# Tuning a nanobody against a YciI family protein

The target is a YciI family protein from Trebonia sp.: MSFLIVNALTPECTDEKRLSVRDEHLAYGKRNRDLVRLSSRTFSPDGETLTGGFFVLRTDDYAQAKKFYENDPYVINNIWSSVTFASVQLPEETAS

The starting nanobody, numbered sequentially along its chain: EVQLVESGGGLVQPGGSLRLSCAASGSTSGLSVGAWYRQAPGKGRELVAGIGSDGITQYADSVKGRFTISRDNAKNTLYLQMNSLRPEDTAVYYCAFKGFLPGSTTFLSYWGQGTLVTVSS

The predicted pose of the binder on its target:
Amino acid sequence: MSFLIVNALTPECTDEKRLSVRDEHLAYGKRNRDLVRLSSRTFSPDGETLTGGFFVLRTDDYAQAKKFYENDPYVINNIWSSVTFASVQLPEETAS
Amino acid sequence: EVQLVESGGGLVQPGGSLRLSCAASGSTSGLSVGAWYRQAPGKGRELVAGIGSDGITQYADSVKGRFTISRDNAKNTLYLQMNSLRPEDTAVYYCAFKGFLPGSTTFLSYWGQGTLVTVSS
Repeated sequence: MSFLIVNALTPECTDEKRLSVRDEHLAYGKRNRDLVRLSSRTFSPDGETLTGGFFVLRTDDYAQAKKFYENDPYVINNIWSSVTFASVQLPEETAS
Repeated sequence: EVQLVESGGGLVQPGGSLRLSCAASGSTSGLSVGAWYRQAPGKGRELVAGIGSDGITQYADSVKGRFTISRDNAKNTLYLQMNSLRPEDTAVYYCAFKGFLPGSTTFLSYWGQGTLVTVSS
């Protein structure tokens, strides 16, 4: 089992504020690359408005997933302020 | 409920030092991340320094090498040591603690009322 974390931008967060924190946010992901299976930004259905980002983590430990969320520079700087967690069961790779 | 009380603000000359404290009381078991923000007149609130539950710190570029964030987990207290103060550091400084409500996916931020720091000759 892995954890999916879906993050949403704080209402009224400006692009200027988000971009001022972006380098620290990217560095955070790099420091945790062993934990992060997949990540990307999320957008409105028409693809035009940034809404947040997601992570799929290589852990089934909910406490670890919560700690990962709360230490993100985007969370510390109030760029992201809404989060959803889900456990996901990823397809196993079968050798044949 | 969490209450935050800031102290240590005041008037100081350029080049001086101040140490801000922020004591958290009440239902503190969910608190994990600490941060100091500041807001100068006519400007938006900006992060000054943050410290994660893992102890990793981050700083605004304008304060790196001059300010140090720390925390005492036993006292639920956050500190900001401000050295080599400049007039542009004049602002109201706010402490914040952040964390999940125990047993919940609700993430909360708690803010202090602010403490004024004035750096002037």

All structures and binding changes here are computed predictions, not measurements.

1. The first variant changes the binder's serine 53 to arginine in CDR2 and serine 104 to threonine in CDR3. Ser53 hydrogen-bonds to the target's Asn71, while Ser104 only grazes its Tyr62 and Lys66. In summary, the pair is a predicted setback, and the starting design remains the reference. No reliable binding pose emerges. Arginine may be too long for the spot beside Asn71, but either mutation could be responsible.

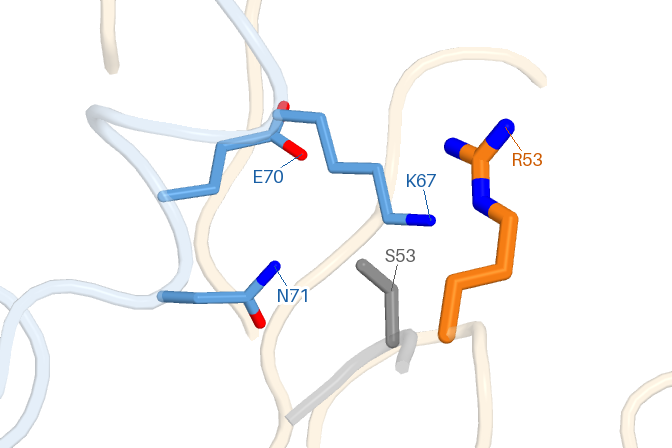
Serine 53 to arginine near the target's Lys67, Glu70 and Asn71, with the old side chain gray, the new one orange and target residues blue. Only one of the repeated predictions is pictured each time, with dashes for its possible hydrogen bonds; the text goes by what most predictions agree on, which may be fewer bonds.

2. Next is valine 33 to glycine in CDR1, where the valine rests against the target's Glu70 and Ile76. Predicted affinity falls far below that of the reference, and the mutation is dropped. The binder can no longer be placed with confidence. Glycine has no side chain, so it probably uncovers the hydrophobic Ile76 and may also loosen the loop.

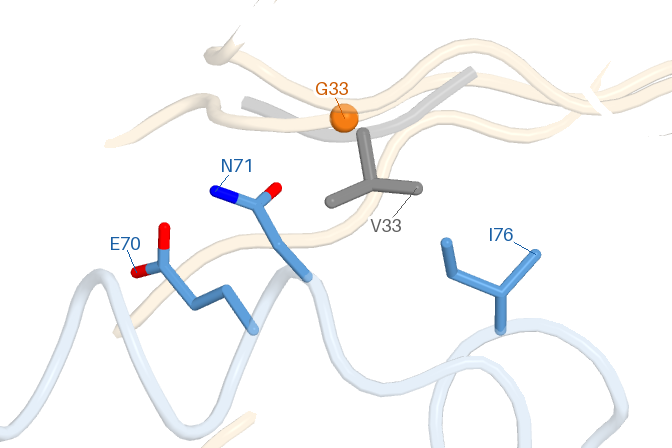
Valine 33 to glycine, with the target's Glu70, Asn71 and Ile76.

3. In CDR3, this variant takes phenylalanine 100 to tyrosine. The phenylalanine lies against the target's Lys66, Tyr69, Val83 and Phe85. The modelled interaction is essentially undisturbed, so the reference stands. Tyr100 keeps only Lys66, while the binder's CDR2 picks up hydrogen bonds to the target's Glu70 and Asn71. Those gains may offset the lost packing and a lost bond from the binder's Ser32 to Glu70.

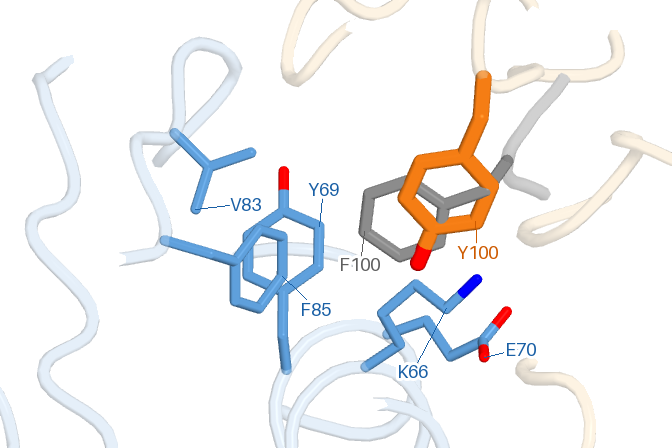
Phenylalanine 100 to tyrosine, with the target's Lys66, Tyr69, Glu70, Val83 and Phe85.

4. Back in CDR1, the mutation is serine 32 to asparagine. The serine sits against the target's Glu70 and hydrogen-bonds to it. According to the prediction, the mutation makes the binder better at holding the target, and this variant becomes the reference. Asn32 itself hardly reaches Glu70, but the binder's Ser53 gains a hydrogen bond to it. The contacts do not clearly explain the benefit.

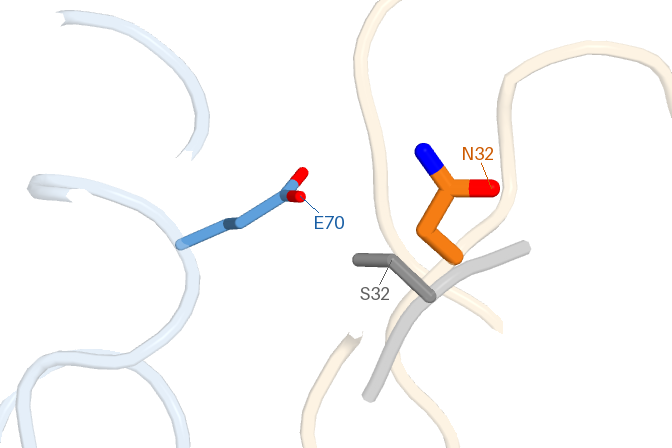
Serine 32 to asparagine, with the target's Glu70.

5. Two CDR2 neighbors change together, serine 53 to threonine and aspartate 54 to leucine. Ser53 hydrogen-bonds to the target's Glu70 and Asn71, and Asp54 skims its Lys67 and Asn71. Engagement with the target is predicted to fade, so neither mutation is kept. Both new residues bond to Asn71, but position 53 loses Glu70, and the binder's framework Tyr37 loses its hydrogen bond to the backbone of the target's Ile76. These losses may outweigh some added packing.

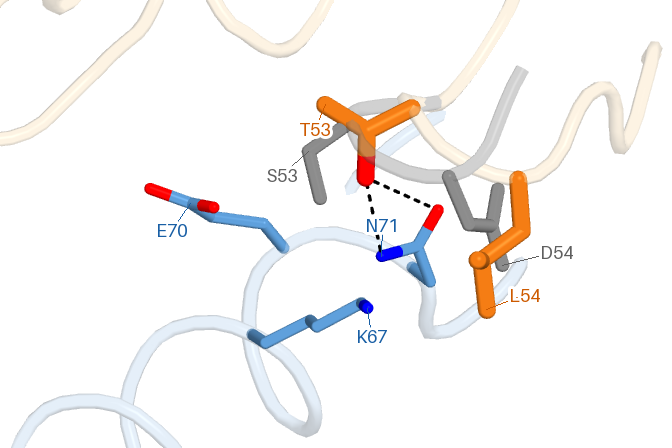
Serine 53 to threonine and aspartate 54 to leucine, with the target's Lys67, Glu70 and Asn71.

6. This variant pairs glutamine 58 to aspartate in CDR2 with phenylalanine 107 to isoleucine in CDR3. Gln58 touches the target's Pro73 and Ile76 and hydrogen-bonds to Asn77, while Phe107 covers its Tyr69, Glu70 and Val75. The prediction marks the pair as affinity-lowering, and the reference holds. Asp58 keeps the Asn77 bond but brings a negative charge near the target's Glu24. Ile107 touches Tyr69 and Val83, giving up Glu70 and Val75. Repulsion, the missing ring or both could be the cause.

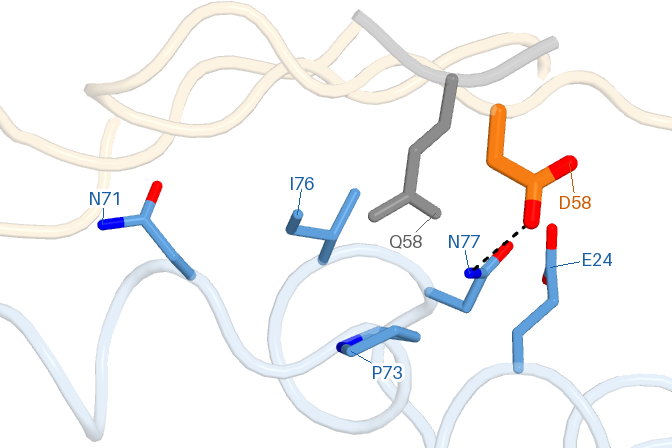
Glutamine 58 to aspartate, with the target's Glu24, Asn71, Pro73, Ile76 and Asn77.

7. Now come valine 33 to isoleucine in CDR1 and glycine 52 to tyrosine in CDR2. In the reference, Val33 leans on the target's Glu70, and Gly52 has only marginal contact with its Asn71 and Ile76. The predicted result is a large improvement, and this variant is the new reference. Ile33, Tyr52 and the binder's Ala35 all press against Ile76, although Ser53 gives up its hydrogen bonds. Burying that hydrophobic side chain plausibly more than repays the loss, but this variant cannot divide the credit between the mutations.

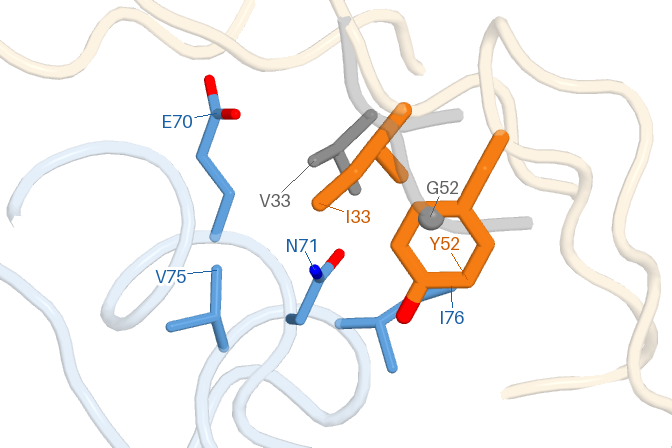
Valine 33 to isoleucine and glycine 52 to tyrosine, with the target's Glu70, Asn71, Val75 and Ile76.

8. The same CDR1 position goes from isoleucine 33 to lysine, replacing a side chain that sits on the target's Ile76. Affinity is predicted to stand far below that of the reference, so isoleucine stays. The prediction settles on no dependable pose. A charged, flexible lysine probably makes a poor cover for Ile76. Together with the glycine result, this suggests that position 33 needs a hydrophobic side chain of some bulk.

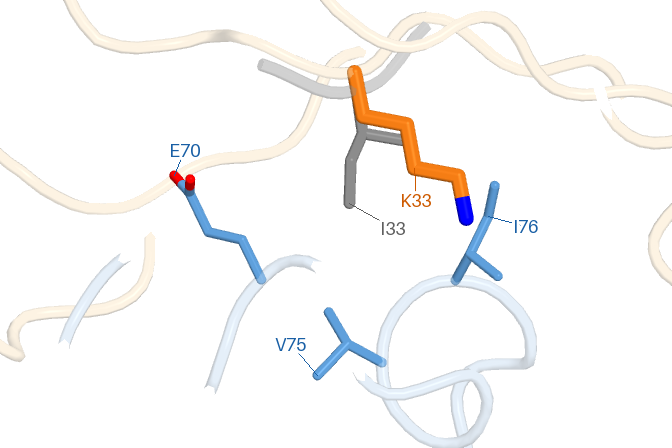
Isoleucine 33 to lysine, laid onto the earlier design's pose, with the target's Glu70, Val75 and Ile76.

9. In CDR3, the mutation is phenylalanine 100 to aspartate. The ring currently spans the target's Lys66, Tyr69, Glu70, Val83 and Phe85. The modelled interaction is severely undermined, and the variant is set aside. Asp100 forms a salt bridge with Lys66, but it also sits near the like-charged Glu70 and leaves the hydrophobic residues behind. Since tyrosine was tolerated despite reduced packing, the added charge or the loss of an aromatic ring may be what matters.

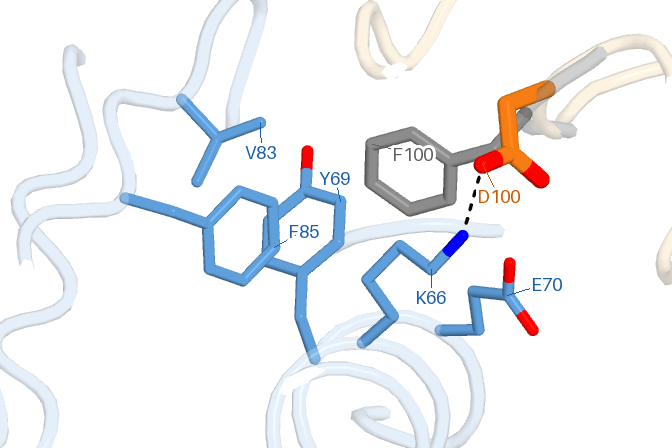
Phenylalanine 100 to aspartate, with the target's Lys66, Tyr69, Glu70, Val83 and Phe85.

10. This variant changes glycine 50 to asparagine in CDR2, where the glycine just brushes the target's Ile76. According to the prediction, the binder becomes much worse at holding the target, so glycine is retained. Asn50 does pack against Ile76, but the binder's Ala35 and Gln58 lose their contacts with it. The glycine probably leaves room for Ile76 to settle in, and a polar side chain crowds that space.

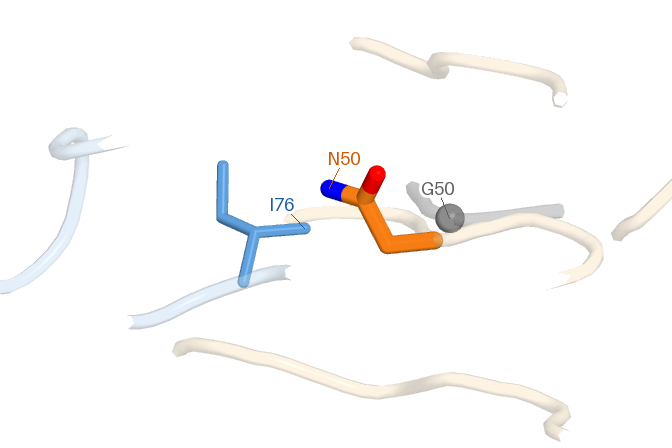
Glycine 50 to asparagine, with the target's Ile76.

11. Next is asparagine 32 to aspartate in CDR1. In the current reference, Asn32 hydrogen-bonds to the target's Lys67 and Glu70 and also lies against Glu70. Engagement is expected to remain steady, and the reference is unchanged. Asp32 makes a salt bridge with Lys67 while staying close to the negative Glu70, so attraction and repulsion may roughly cancel.

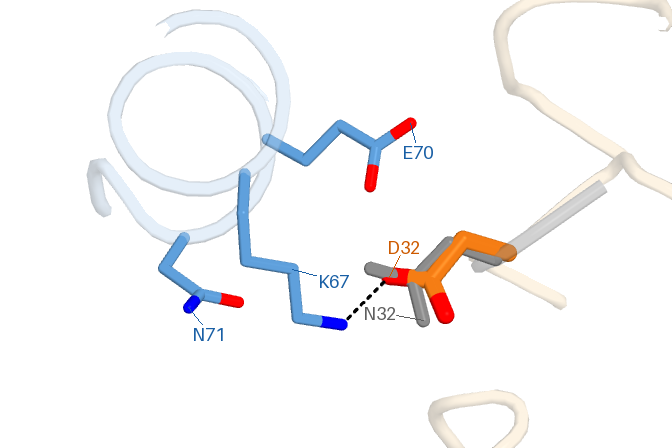
Asparagine 32 to aspartate, with the target's Lys67, Glu70 and Asn71.

12. In CDR2, the variant takes tyrosine 52 to asparagine, replacing the ring that rests on the target's Ile76. The mutation is predicted to be strongly affinity-lowering and is not kept. Asn52 misses Ile76 and only grazes the target's Asn71. A new salt bridge between the binder's Asp54 and the target's Lys67 does not make up the difference. Because Ile33 is still present, this points to Tyr52 making a substantial contribution of its own.

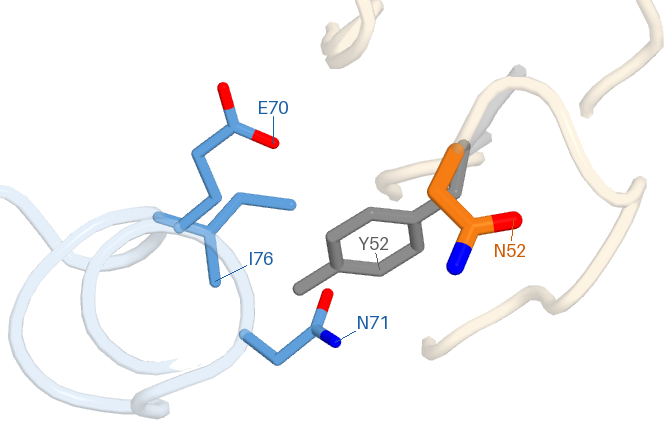
Tyrosine 52 to asparagine, with the target's Glu70, Asn71 and Ile76.

13. This variant combines isoleucine 33 to valine in CDR1 with phenylalanine 100 to leucine in CDR3. Ile33 contacts the target's Ile76, and Phe100 reaches from the helix bearing Lys66, Tyr69 and Glu70 to the strand bearing Val83 and Phe85. The predicted verdict is a large setback, and the reference stays. No trustworthy pose is found. Both replacements are hydrophobic but smaller, so size and shape probably count as well, though the loss cannot be pinned on either one.

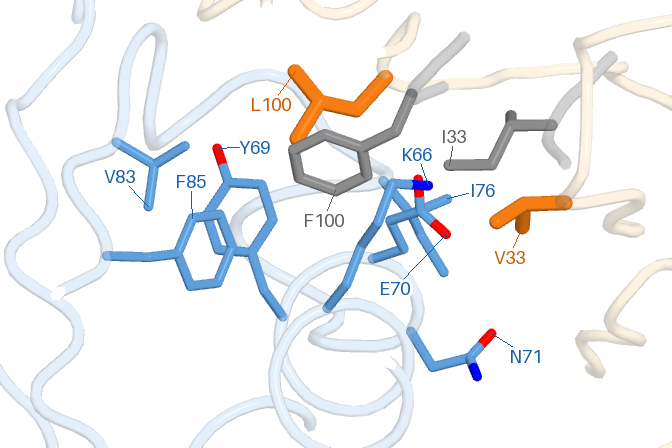
Isoleucine 33 to valine and phenylalanine 100 to leucine, with the target's Lys66, Tyr69, Glu70, Asn71, Ile76, Val83 and Phe85.

14. The mutation here is tyrosine 52 to serine, again at the CDR2 residue that covers the target's Ile76. Computed affinity lands far below that of the reference, so tyrosine stays. Ser52 makes only glancing contact with the target's Asn71, and the binder's Ala35 comes off Ile76. In the framework, Arg45 and Trp111 lose the target's Lys17 and Asn78, respectively. As with asparagine, a small polar residue seems unable to stand in for the ring.

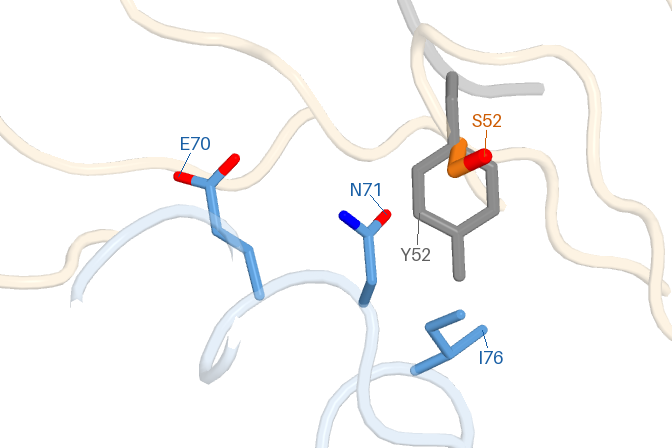
Tyrosine 52 to serine, with the target's Glu70, Asn71 and Ile76.

15. In CDR3, this variant changes threonine 105 to alanine. The threonine lies against the target's Tyr62. The predicted interaction is undisturbed, and the reference carries on with threonine. Ala105 only skims the target's Tyr62 and Phe85, which suggests that the threonine's packing adds little.

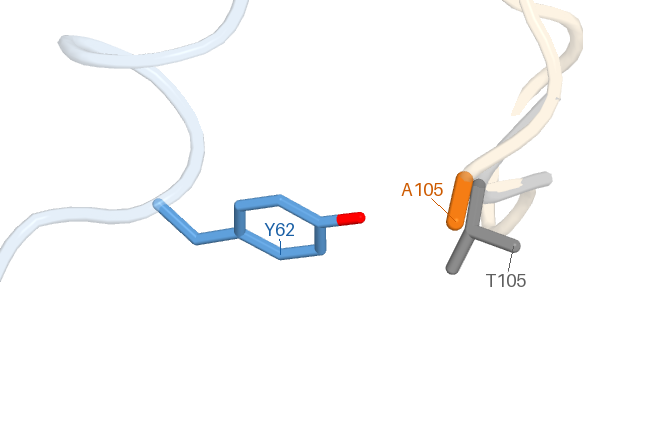
Threonine 105 to alanine, with the target's Tyr62.

16. Also in CDR3 is glycine 99 to leucine, where the glycine makes faint contact with the target's Glu70. The prediction has the binder holding the target far less well, and the mutation is discarded. There is no convincing pose to inspect. Leucine may be too bulky beside Glu70, or the loop may need glycine's backbone freedom to position the neighboring Phe100.

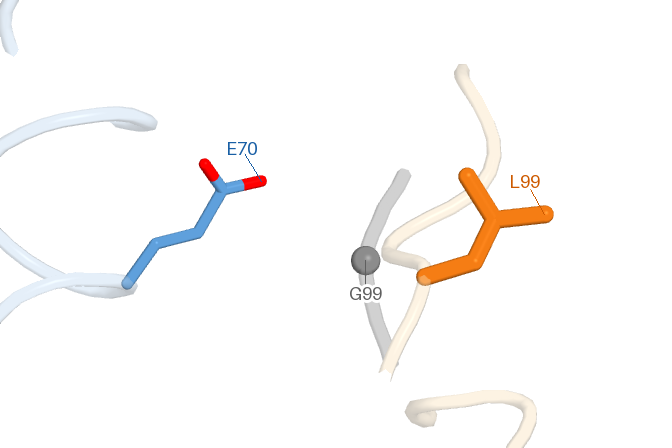
Glycine 99 to leucine, with the target's Glu70.

17. This variant changes serine 104 to aspartate in CDR3. The serine hydrogen-bonds through its backbone to the target's Lys66. Predicted engagement remains about the same, so the reference is kept. Asp104 makes the same backbone bond and forms no salt bridge. The swap is probably tolerated because this contact does not use the side chain.

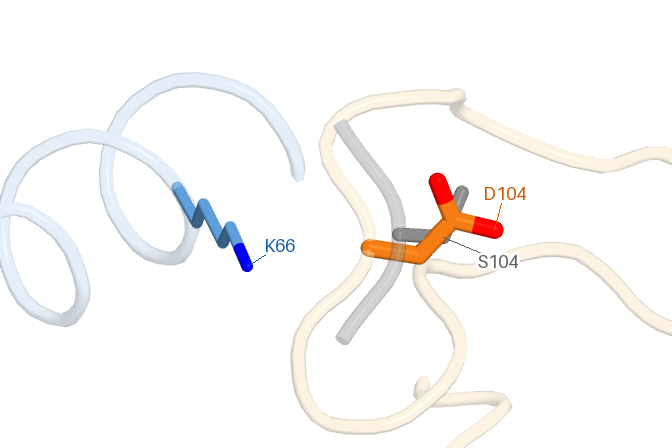
Serine 104 to aspartate, with the target's Lys66.

The best design overall is variant 7, which carries serine 32 to asparagine, valine 33 to isoleucine and glycine 52 to tyrosine. It is predicted to bind far better than the starting nanobody, with moderate confidence in the modelled interface.

Its sequence is: EVQLVESGGGLVQPGGSLRLSCAASGSTSGLNIGAWYRQAPGKGRELVAGIYSDGITQYADSVKGRFTISRDNAKNTLYLQMNSLRPEDTAVYYCAFKGFLPGSTTFLSYWGQGTLVTVSS

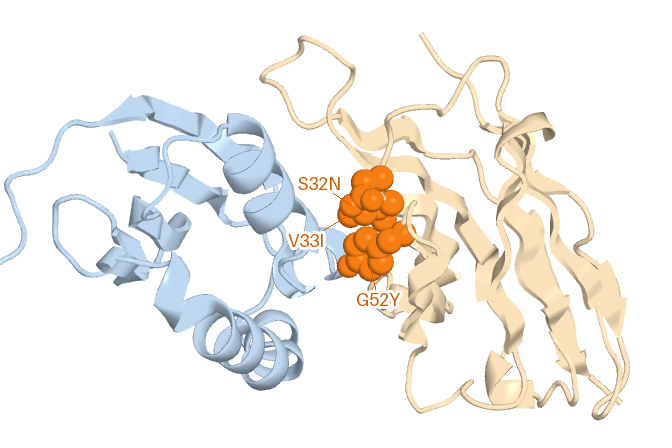
The whole final complex, with the target pale blue, the binder pale orange and the side chains that differ from the start as orange spheres.

Above all, the predictions favor a binder that encloses the target's Ile76. That means a branched hydrophobic residue at binder position 33, an aromatic ring at 52 and glycine to leave room at 50. The binder's Ala35, Leu47 and Gln58 complete the enclosure, and Tyr37 hydrogen-bonds to the Ile76 backbone.

They also favor an aromatic residue at binder position 100, next to a glycine at 99. Phenylalanine there covers the target's Lys66, Tyr69, Glu70, Val83 and Phe85, with the binder's Phe107 alongside on Tyr69 and Val75. At position 32, asparagine or aspartate suits the target's Lys67 and Glu70, while positions 104 and 105 appear more forgiving.

The changes to avoid, by these predictions, are glycine or lysine at 33, small polar residues at 52, aspartate at 100, and added bulk at 50 or 99. None of the variants that gain a salt bridge improves predicted binding, so the modelled target seems to reward close hydrophobic fit more than added charge.